The target was flagellar assembly protein H from Clostridium, possibly just one domain of it.

Target sequence: MGRVKLSEDNREFLLDMMKKLELDKKLKQEGIEEGIERGIEKGIEKGKEEGKEEGIRQLILRQYKKGLKVEYIADINDIDIEYVKKVVSRVE

Starting minibinder: SSVAELEDRFRRLRAEAAEIIARLLDEGEPPKADLRRFRREARRAFEEARRVLAEIKREHPGRDTARKESSLAVMRRLVEFLEELLQ

In silico complex, binder last:
């Protein structure tokens, strides 16, 4: 029944608020990527500590299943991309 | 860790505020009943986000929270905006 028409000034105010929240969302996305990178680094450290190549393969597979690109996995982990490709191709 | 959980909770509350703004922009002429619901939701999200941020500051005082402070200020402005529309 009762409706409120938003003025042009109201709409501009809402757009400015959205822009500010989207900027913070973008920075949060970058923080998530950094957290993934740190988790990858910790996984590699643990694999080397244990001396088990199996840990490195499982890390690669976990990252791949989460949707990370093969190139990104290789770069972040400092692993030969051909090795990463070999590991994920065995899933098929 | 508990800080990762607190930051995730803050992110979700910020997303709730962003969704309210998006619905307002999409509707253009919302019913007053919708505005009252949005006001209630915005108030709850703001109050909870404020509490989450306070907890982060208390438990992790060295952590940079400037971006979250900025988001919280936007959430407060959204509440005030809705309150003015409904006066």
């Amino acid at each position: 029944m009762g409706r409120v028409k938003l003025s042009e000034d109201n709409r501009e105010f809402l757009l400015d608020m959205m822009k500010k929240l989207e900027l913070d969302k973008k920075l949060k996305q970058e923080g998530i990527e950094e957290g993934i990178e740190r988790g990858i680094e910790k996984g590699i450290e643990k694999g080397k500590e244990e001396g088990k190549e199996e840990g490195i393969r499982q890390l690669i597979l976990r990252q791949y299943k989460k949707g990370l690109k093969v190139e990104y996995i290789a770069d972040i982990n400092d692993i030969d991309i051909e090795y990463v490709k070999k590991v994920v191709s065995r899933v098929e | 860790s508990s800080v990762a959980e607190l930051e995730d909770r803050f992110r979700r509350l910020r997303a709730e505020a962003a969704e309210i703004i998006a619905r307002l922009l999409d509707e253009g002429e919302p019913p007053k009943a919708d505005l009252r619901r949005f006001r209630r939701e915005a108030r709850r999200a703001f109050e909870e986000a404020r509490r989450v941020l306070a907890e982060i500051k208390r438990e992790h005082p060295g952590r940079d929270t400037a971006r979250k402070e900025s988001s919280l200020a936007v959430m407060r402005r959204l509440v005030e905006f809705l309150e003015e529309l409904l006066q």

Every structure and binding effect described here was computed, and none was measured.

Round 1 changed the binder's leucine 24 to methionine, valine 74 to methionine and arginine 77 to tryptophan. The modeled complex suggested looser binding than with the starting design, which remained the current lead. Leu24 had rested against the target's Leu14, Val74 against its Met17, Lys20 and Leu21, and Arg77 against its Phe13. The variant could not be placed reliably, so its contacts were unknown. Longer or bulkier side chains may have crowded this surface, but no single mutation could be blamed.

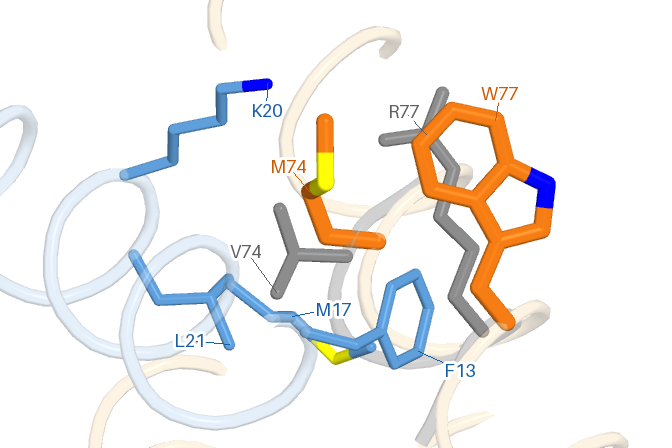
Valine 74 to methionine and arginine 77 to tryptophan near the target's Phe13, Met17, Lys20 and Leu21, with old side chains in gray, new ones in orange and target residues in blue. These views use one predicted model apiece and draw its polar contacts as dashes; the text counts only contacts that most of the models share.

In round 2, introducing phenylalanine 81 to aspartate decreased the binder's predicted affinity, and the mutation was dropped. From the third helix, the Phe81 ring had lain against the target's Asn10, Phe13 and Leu14. The variant again had no dependable binding position. Aspartate is short and costly to strip of water, so it probably made a poor substitute on this largely hydrophobic patch.

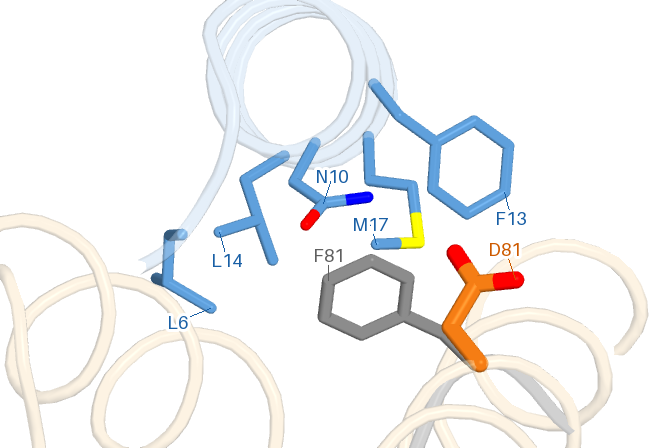
Phenylalanine 81 to aspartate, laid onto the earlier design's pose, near the target's Leu6, Asn10, Phe13, Leu14 and Met17.

Once lysine 68 to asparagine was made in round 3, the predicted interaction stayed about as it was in the current lead. Neither side chain at this third-helix position touched the target consistently, which likely explained the indifference. The binder kept Lys68.

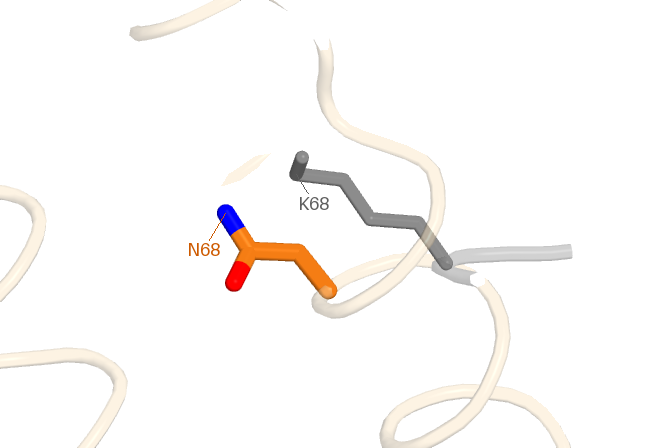
Lysine 68 to asparagine, with no target residue near enough to draw.

The round 4 variant combined lysine 32 to isoleucine, arginine 67 to leucine and valine 74 to threonine. It was predicted to bind better and became the current lead. At the start of the binder's second helix, Ile32 kept the backbone hydrogen bond to the target's Gly2 but no longer touched Val4. Leu67 lay against the target's Leu27, as arginine had, and also reached Lys28. Thr74 stayed on the target's Met17 and Leu21 while letting go of Lys20.

Elsewhere, the binder's Arg14 shifted from the target's Asp24 to Lys25, and its Ser70 gained a hydrogen bond to that aspartate. Binder Lys68 replaced Arg11 as a like charge near the target's Lys28. Putting leucine in place of a positive residue beside that lysine plausibly helped, though the mutations' effects could not be separated here.

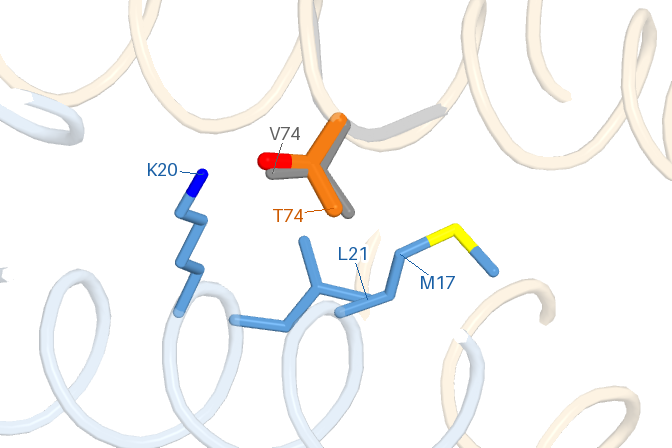
Valine 74 to threonine, with the old binder laid onto the new pose, beside the target's Met17, Lys20 and Leu21.

With alanine 18 to methionine in round 5, modeled engagement of the target intensified, and this variant took over as the current lead. In the binder's first helix, Ala18 had touched only the target's Met18. The methionine kept that contact and extended to the target's Leu21 and Glu22. Its long, flexible side chain apparently covered surface that a methyl group could not reach.

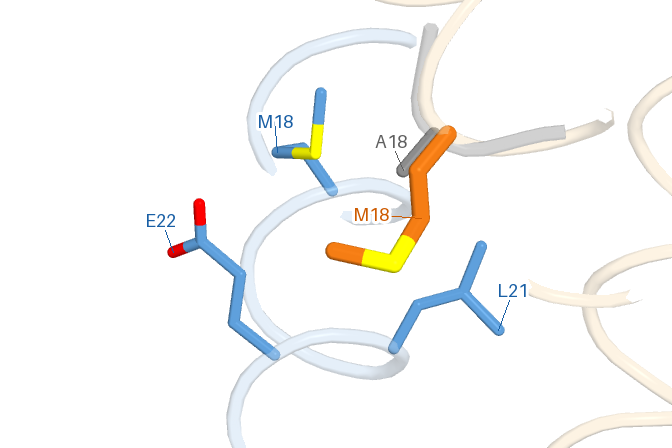
Alanine 18 to methionine against the target's Met18, Leu21 and Glu22.

Round 6 tried leucine 67 to arginine, threonine 74 to glycine and phenylalanine 81 to methionine. The model pointed to much looser binding, so all were discarded. Arg67 kept the target's Leu27 but lost Lys28, Gly74 only grazed its Met17, and Met81 still met its Asn10, Phe13 and Leu14. The binder's Pro30 also came off the target's Leu6, and its Leu25 lost a backbone hydrogen bond to the target's Arg11. Glycine removes side-chain packing and tends to destabilize helices, making it a reasonable suspect, but the other mutations may have contributed.

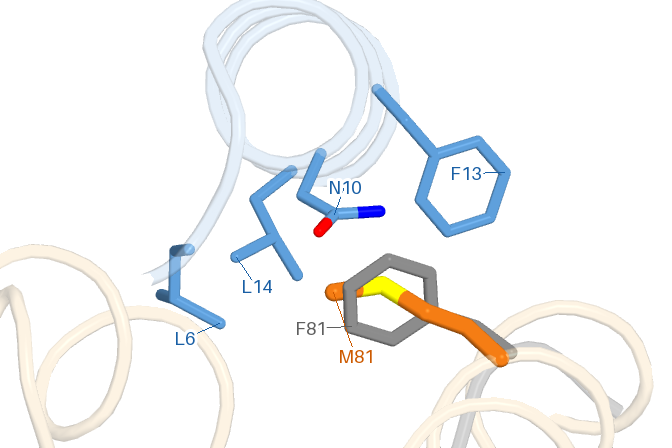
Phenylalanine 81 to methionine beside the target's Leu6, Asn10, Phe13 and Leu14.

Round 7 introduced arginine 37 to glutamate, lysine 68 to asparagine and arginine 77 to lysine. Predicted affinity increased, and all were carried forward in the current lead. Position 37 made no lasting target contact either way. Asn68 now hydrogen bonded to the target's Lys28, replacing a like-charge pairing that had been absent when this mutation was tried in round 3. Lys77 gave up arginine's contact with the target's Phe13 and formed a salt bridge with its Asp75, although it sat near its Lys20. Binder Leu85 lost contact with the target's Val4. A better charge match may have accounted for the gain, but its source was not isolated.

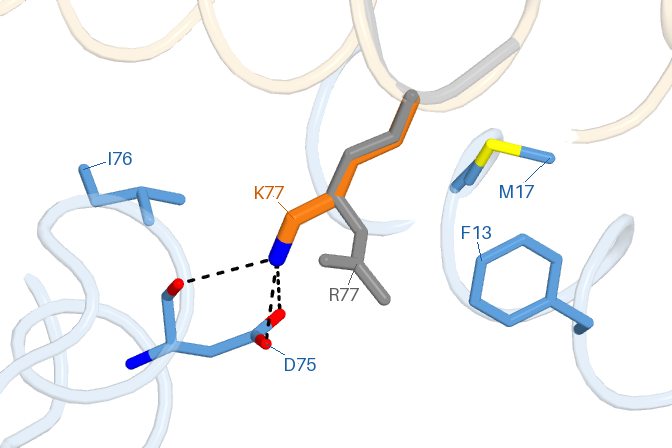
Arginine 77 to lysine, with the old binder laid onto the new pose, near the target's Phe13, Met17, Asp75 and Ile76.

Once leucine 13 to valine, glutamate 69 to arginine and lysine 77 to alanine were made in round 8, the computed interaction was essentially preserved, and the current lead stayed. Position 13 had no regular target contact before or after, and Arg69 lost only glutamate's faint contact with the target's Leu59 and Arg62. Ala77 just brushed the target's Phe13 and Met17. It shed both the Asp75 salt bridge and the repulsion from Lys20, which may have roughly canceled.

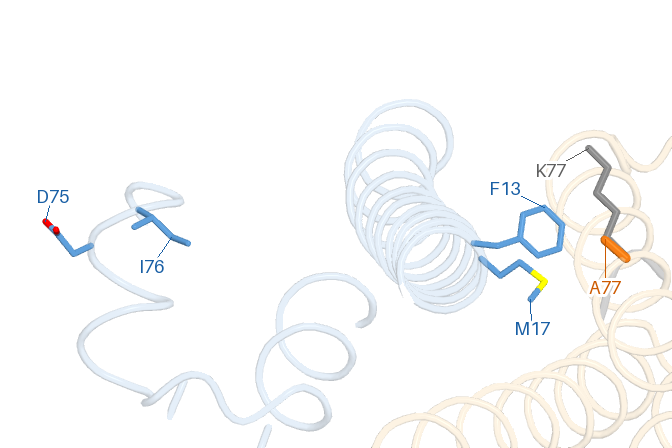
Lysine 77 to alanine near the target's Phe13, Met17, Asp75 and Ile76.

The round 9 variant carried proline 30 to aspartate, asparagine 68 to tyrosine and threonine 74 to valine. It was expected to bind far worse and was set aside. In the loop after the binder's first helix, Pro30 had made a backbone hydrogen bond with the target's Val4 and packed against its Leu6, and Asp30 did neither. Binder Glu29 and Ile32 also lost their hydrogen bonds to the target's Arg3 and Gly2, though Leu35 picked one up with Gly2. Tyr68 still bonded to the target's Lys28, and Val74 added contacts with its Lys20 and Ile76. The damage therefore seemed to lie in the loop, perhaps because proline's rigidity had kept it aligned.

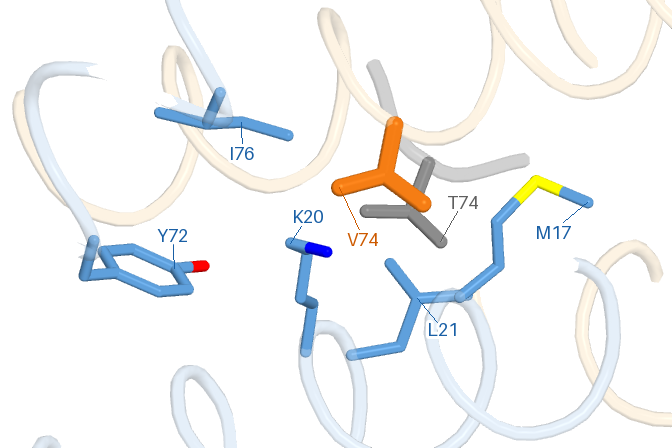
Threonine 74 to valine among the target's Met17, Lys20, Leu21, Tyr72 and Ile76.

With arginine 14 to glutamate, methionine 18 to alanine and asparagine 68 to leucine in round 10, predicted engagement waned sharply, leaving the current lead in place. Glu14 kept the target's Leu21 but lost Lys25, and Ala18 was back to touching only the target's Met18. Leu68 could not hydrogen bond to the target's Lys28, and binder Glu7 lost its salt bridge to that lysine. Undoing the round 5 gain probably explained part of the drop.

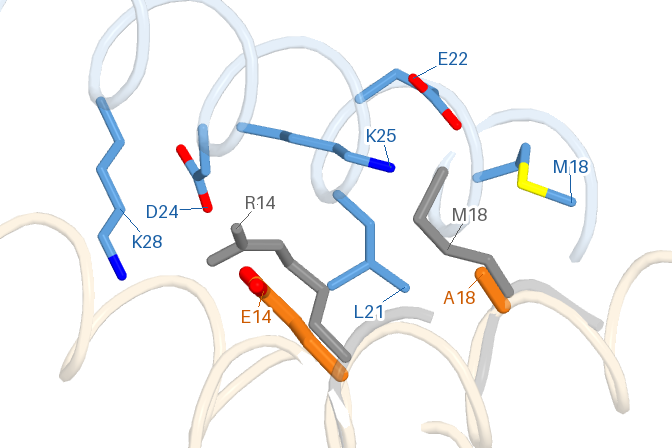
Methionine 18 to alanine and arginine 14 to glutamate facing the target's Met18, Leu21, Glu22 and Lys25.

Round 11 changed arginine 14 to asparagine, asparagine 68 to histidine and lysine 77 to glutamate. The modeled complex indicated looser binding, and none was kept. Asn14 hydrogen bonded to the backbone of the target's Leu21 and touched Leu23, but left Lys25. His68 lost the bond to the target's Lys28, while Glu77 exchanged the salt bridge with its Asp75 for one with Lys20. The binder's Glu7 and Pro30 also parted from the target's Lys28 and Leu6, respectively. The new polar contacts apparently did not cover these losses.

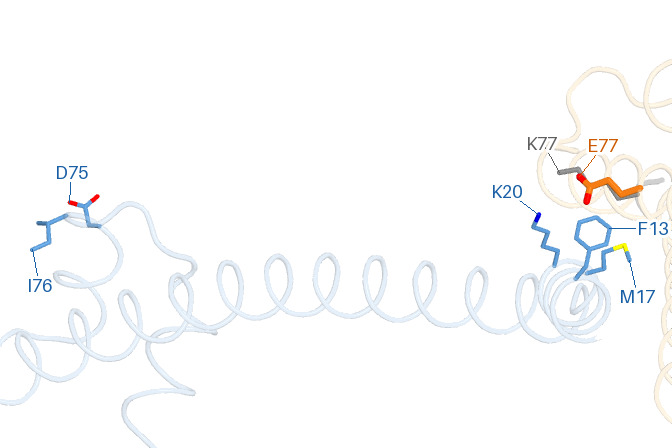
Lysine 77 to glutamate near the target's Phe13, Met17, Lys20, Asp75 and Ile76.

Introducing glutamate 29 to valine in round 12 lowered the computed affinity, so the binder kept Glu29. That loop residue had made a backbone hydrogen bond to the target's Arg3 and lain against Lys5. Val29 instead took over Pro30's contacts with the target's Val4 and Leu6, and binder Gly28 lost its backbone bond to Leu6. The loop appeared to have slipped by one residue, possibly because valine favored the hydrophobic spot that proline had occupied.

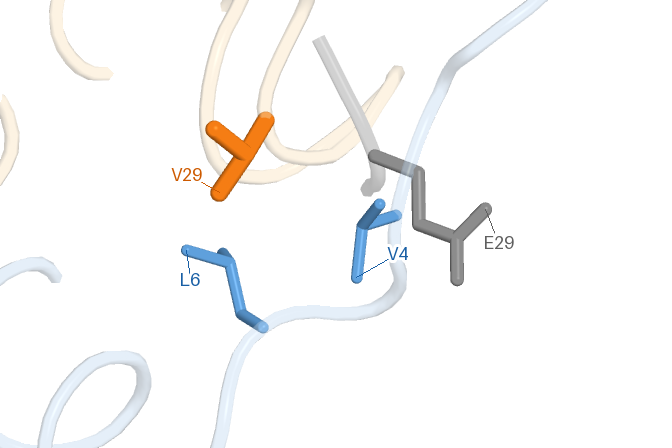
Glutamate 29 to valine, with the old binder laid onto the new pose, beside the target's Val4 and Leu6.

Once arginine 14 to tyrosine, asparagine 68 to tyrosine and phenylalanine 81 to leucine were made in round 13, the predicted interaction was severely undermined, and the variant was dropped. Tyr14 touched the target's Lys25 but not Leu21, while Tyr68 bonded to and packed against its Lys28. Phe81 had by then spanned the target's Asn10, Phe13, Leu14 and Met17, whereas Leu81 reached only Phe13 and Leu14. Binder Pro30 again left the target's Leu6. Reduced hydrophobic coverage was a plausible cause, though no one mutation could be singled out.

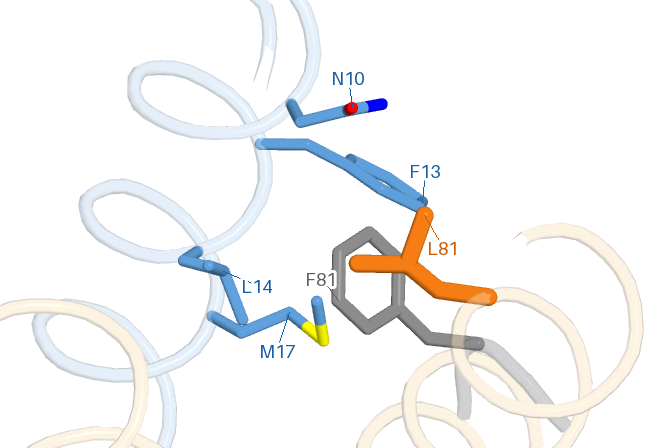
Phenylalanine 81 to leucine against the target's Asn10, Phe13, Leu14 and Met17.

The round 14 variant had proline 31 to isoleucine, leucine 35 to tyrosine and glutamate 69 to serine. It was predicted to bind worse, and the current lead stood. Ile31 added the target's Met1 to the existing Arg3 contact. Tyr35 kept the target's Val4, hydrogen bonded to its backbone and reached Leu6, while Ser69 made no consistent contact. However, the binder's Gly28 and Pro30 both lost hold of the target's Leu6, suggesting that the larger residues gained contacts by displacing the loop.

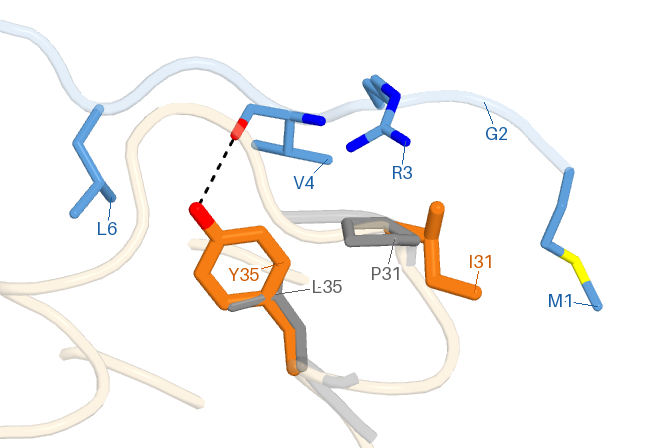
Proline 31 to isoleucine and leucine 35 to tyrosine along the target's Met1, Gly2, Arg3, Val4 and Leu6.

With arginine 63 to lysine, alanine 73 to histidine and leucine 85 to tyrosine in round 15, modeled engagement weakened, and these too were discarded. Lys63 lost arginine's salt bridge with the target's Glu33 but stayed near the positive Lys28. His73 lost alanine's light touch on the target's Ile76. Tyr85 kept the target's Leu6, added Val4 and hydrogen bonded to the backbone of Lys5 and Leu6, yet binder Pro30 came off Leu6. The missing salt bridge or crowding of the loop could have been responsible.

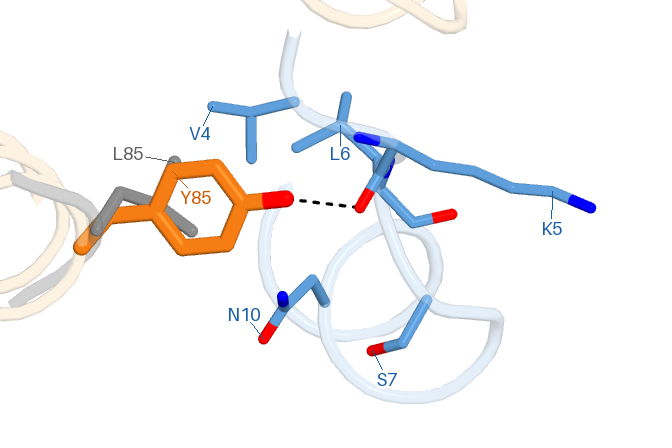
Leucine 85 to tyrosine, with the old binder laid onto the new pose, near the target's Val4, Lys5, Leu6, Ser7 and Asn10.

Round 16 tried proline 31 to serine. The model suggested little change in binding, and the current lead kept its proline. Pro31 had packed against the target's Arg3, whereas Ser31 only skimmed Gly2 and Arg3. Binder Asn68 also lost its hydrogen bond to the target's Lys28, so neither that bond nor the proline's packing seemed essential.

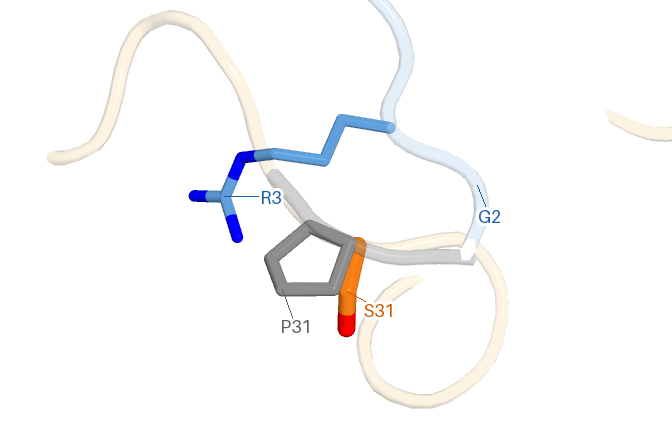
Proline 31 to serine beside the target's Gly2 and Arg3.

Introducing threonine 74 to valine alone in round 17 left predicted affinity about the same, and Thr74 stayed. The similarly shaped side chains both sat on the target's Met17 and Leu21, with valine also touching Lys20. This suggested that size mattered more here than the hydroxyl, and that the other mutations had driven the changes in rounds 4 and 9.

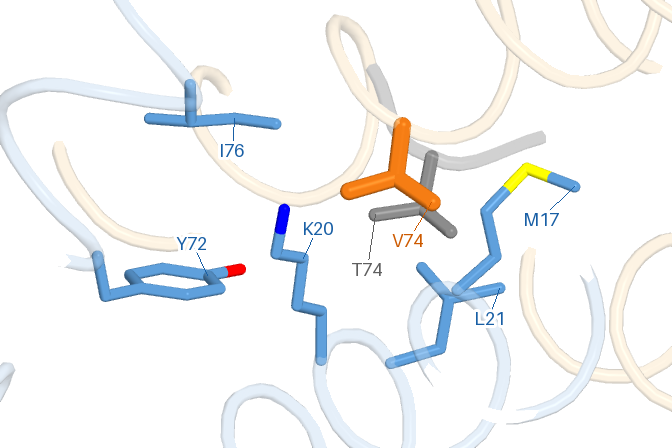
Threonine 74 to valine near the target's Met17, Lys20, Leu21, Tyr72 and Ile76.

The best design overall came from round 7 and was predicted to bind far better than the starting one, with a confidently modeled interface. Its mutated positions were Met18, Ile32, Glu37, Leu67, Asn68, Thr74 and Lys77.

Final minibinder: SSVAELEDRFRRLRAEAMEIIARLLDEGEPPIADLREFRREARRAFEEARRVLAEIKREHPGRDTALNESSLATMRKLVEFLEELLQ

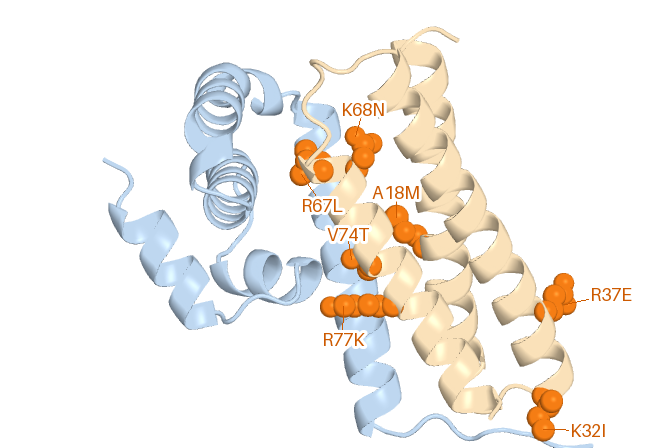
The whole final complex, with the target in pale blue, the binder in pale orange and side chains that differ from the start as orange spheres.

Overall, the predictions favored hydrophobic coverage of the target's helix from Phe13 to Leu21. The binder supplied this with Ile21, Leu24, Leu25 and Leu78, along with a long side chain at 18, a small branched one at 74 and phenylalanine at 81. Methionine 18 was the only gain shown by a single mutation, and every variant replacing Phe81 or Arg14 fared worse, though mostly in combination with other changes.

The predictions also favored keeping binder residues 28 to 32 aligned with the target's Gly2 to Leu6, with Glu29 retained and Pro30 resting on Leu6. Near the target's Lys28, they leaned toward uncharged residues at binder positions 67 and 68 and an intact salt bridge from Glu7. Positions 13 and 69 looked tolerant, as did alanine at 77 and serine at 31. The changes to avoid were a negative charge at 81, valine at 29 and, less certainly, aspartate at 30, glycine or methionine at 74, and bulky residues at 35 or 85 that added contacts at the loop's expense.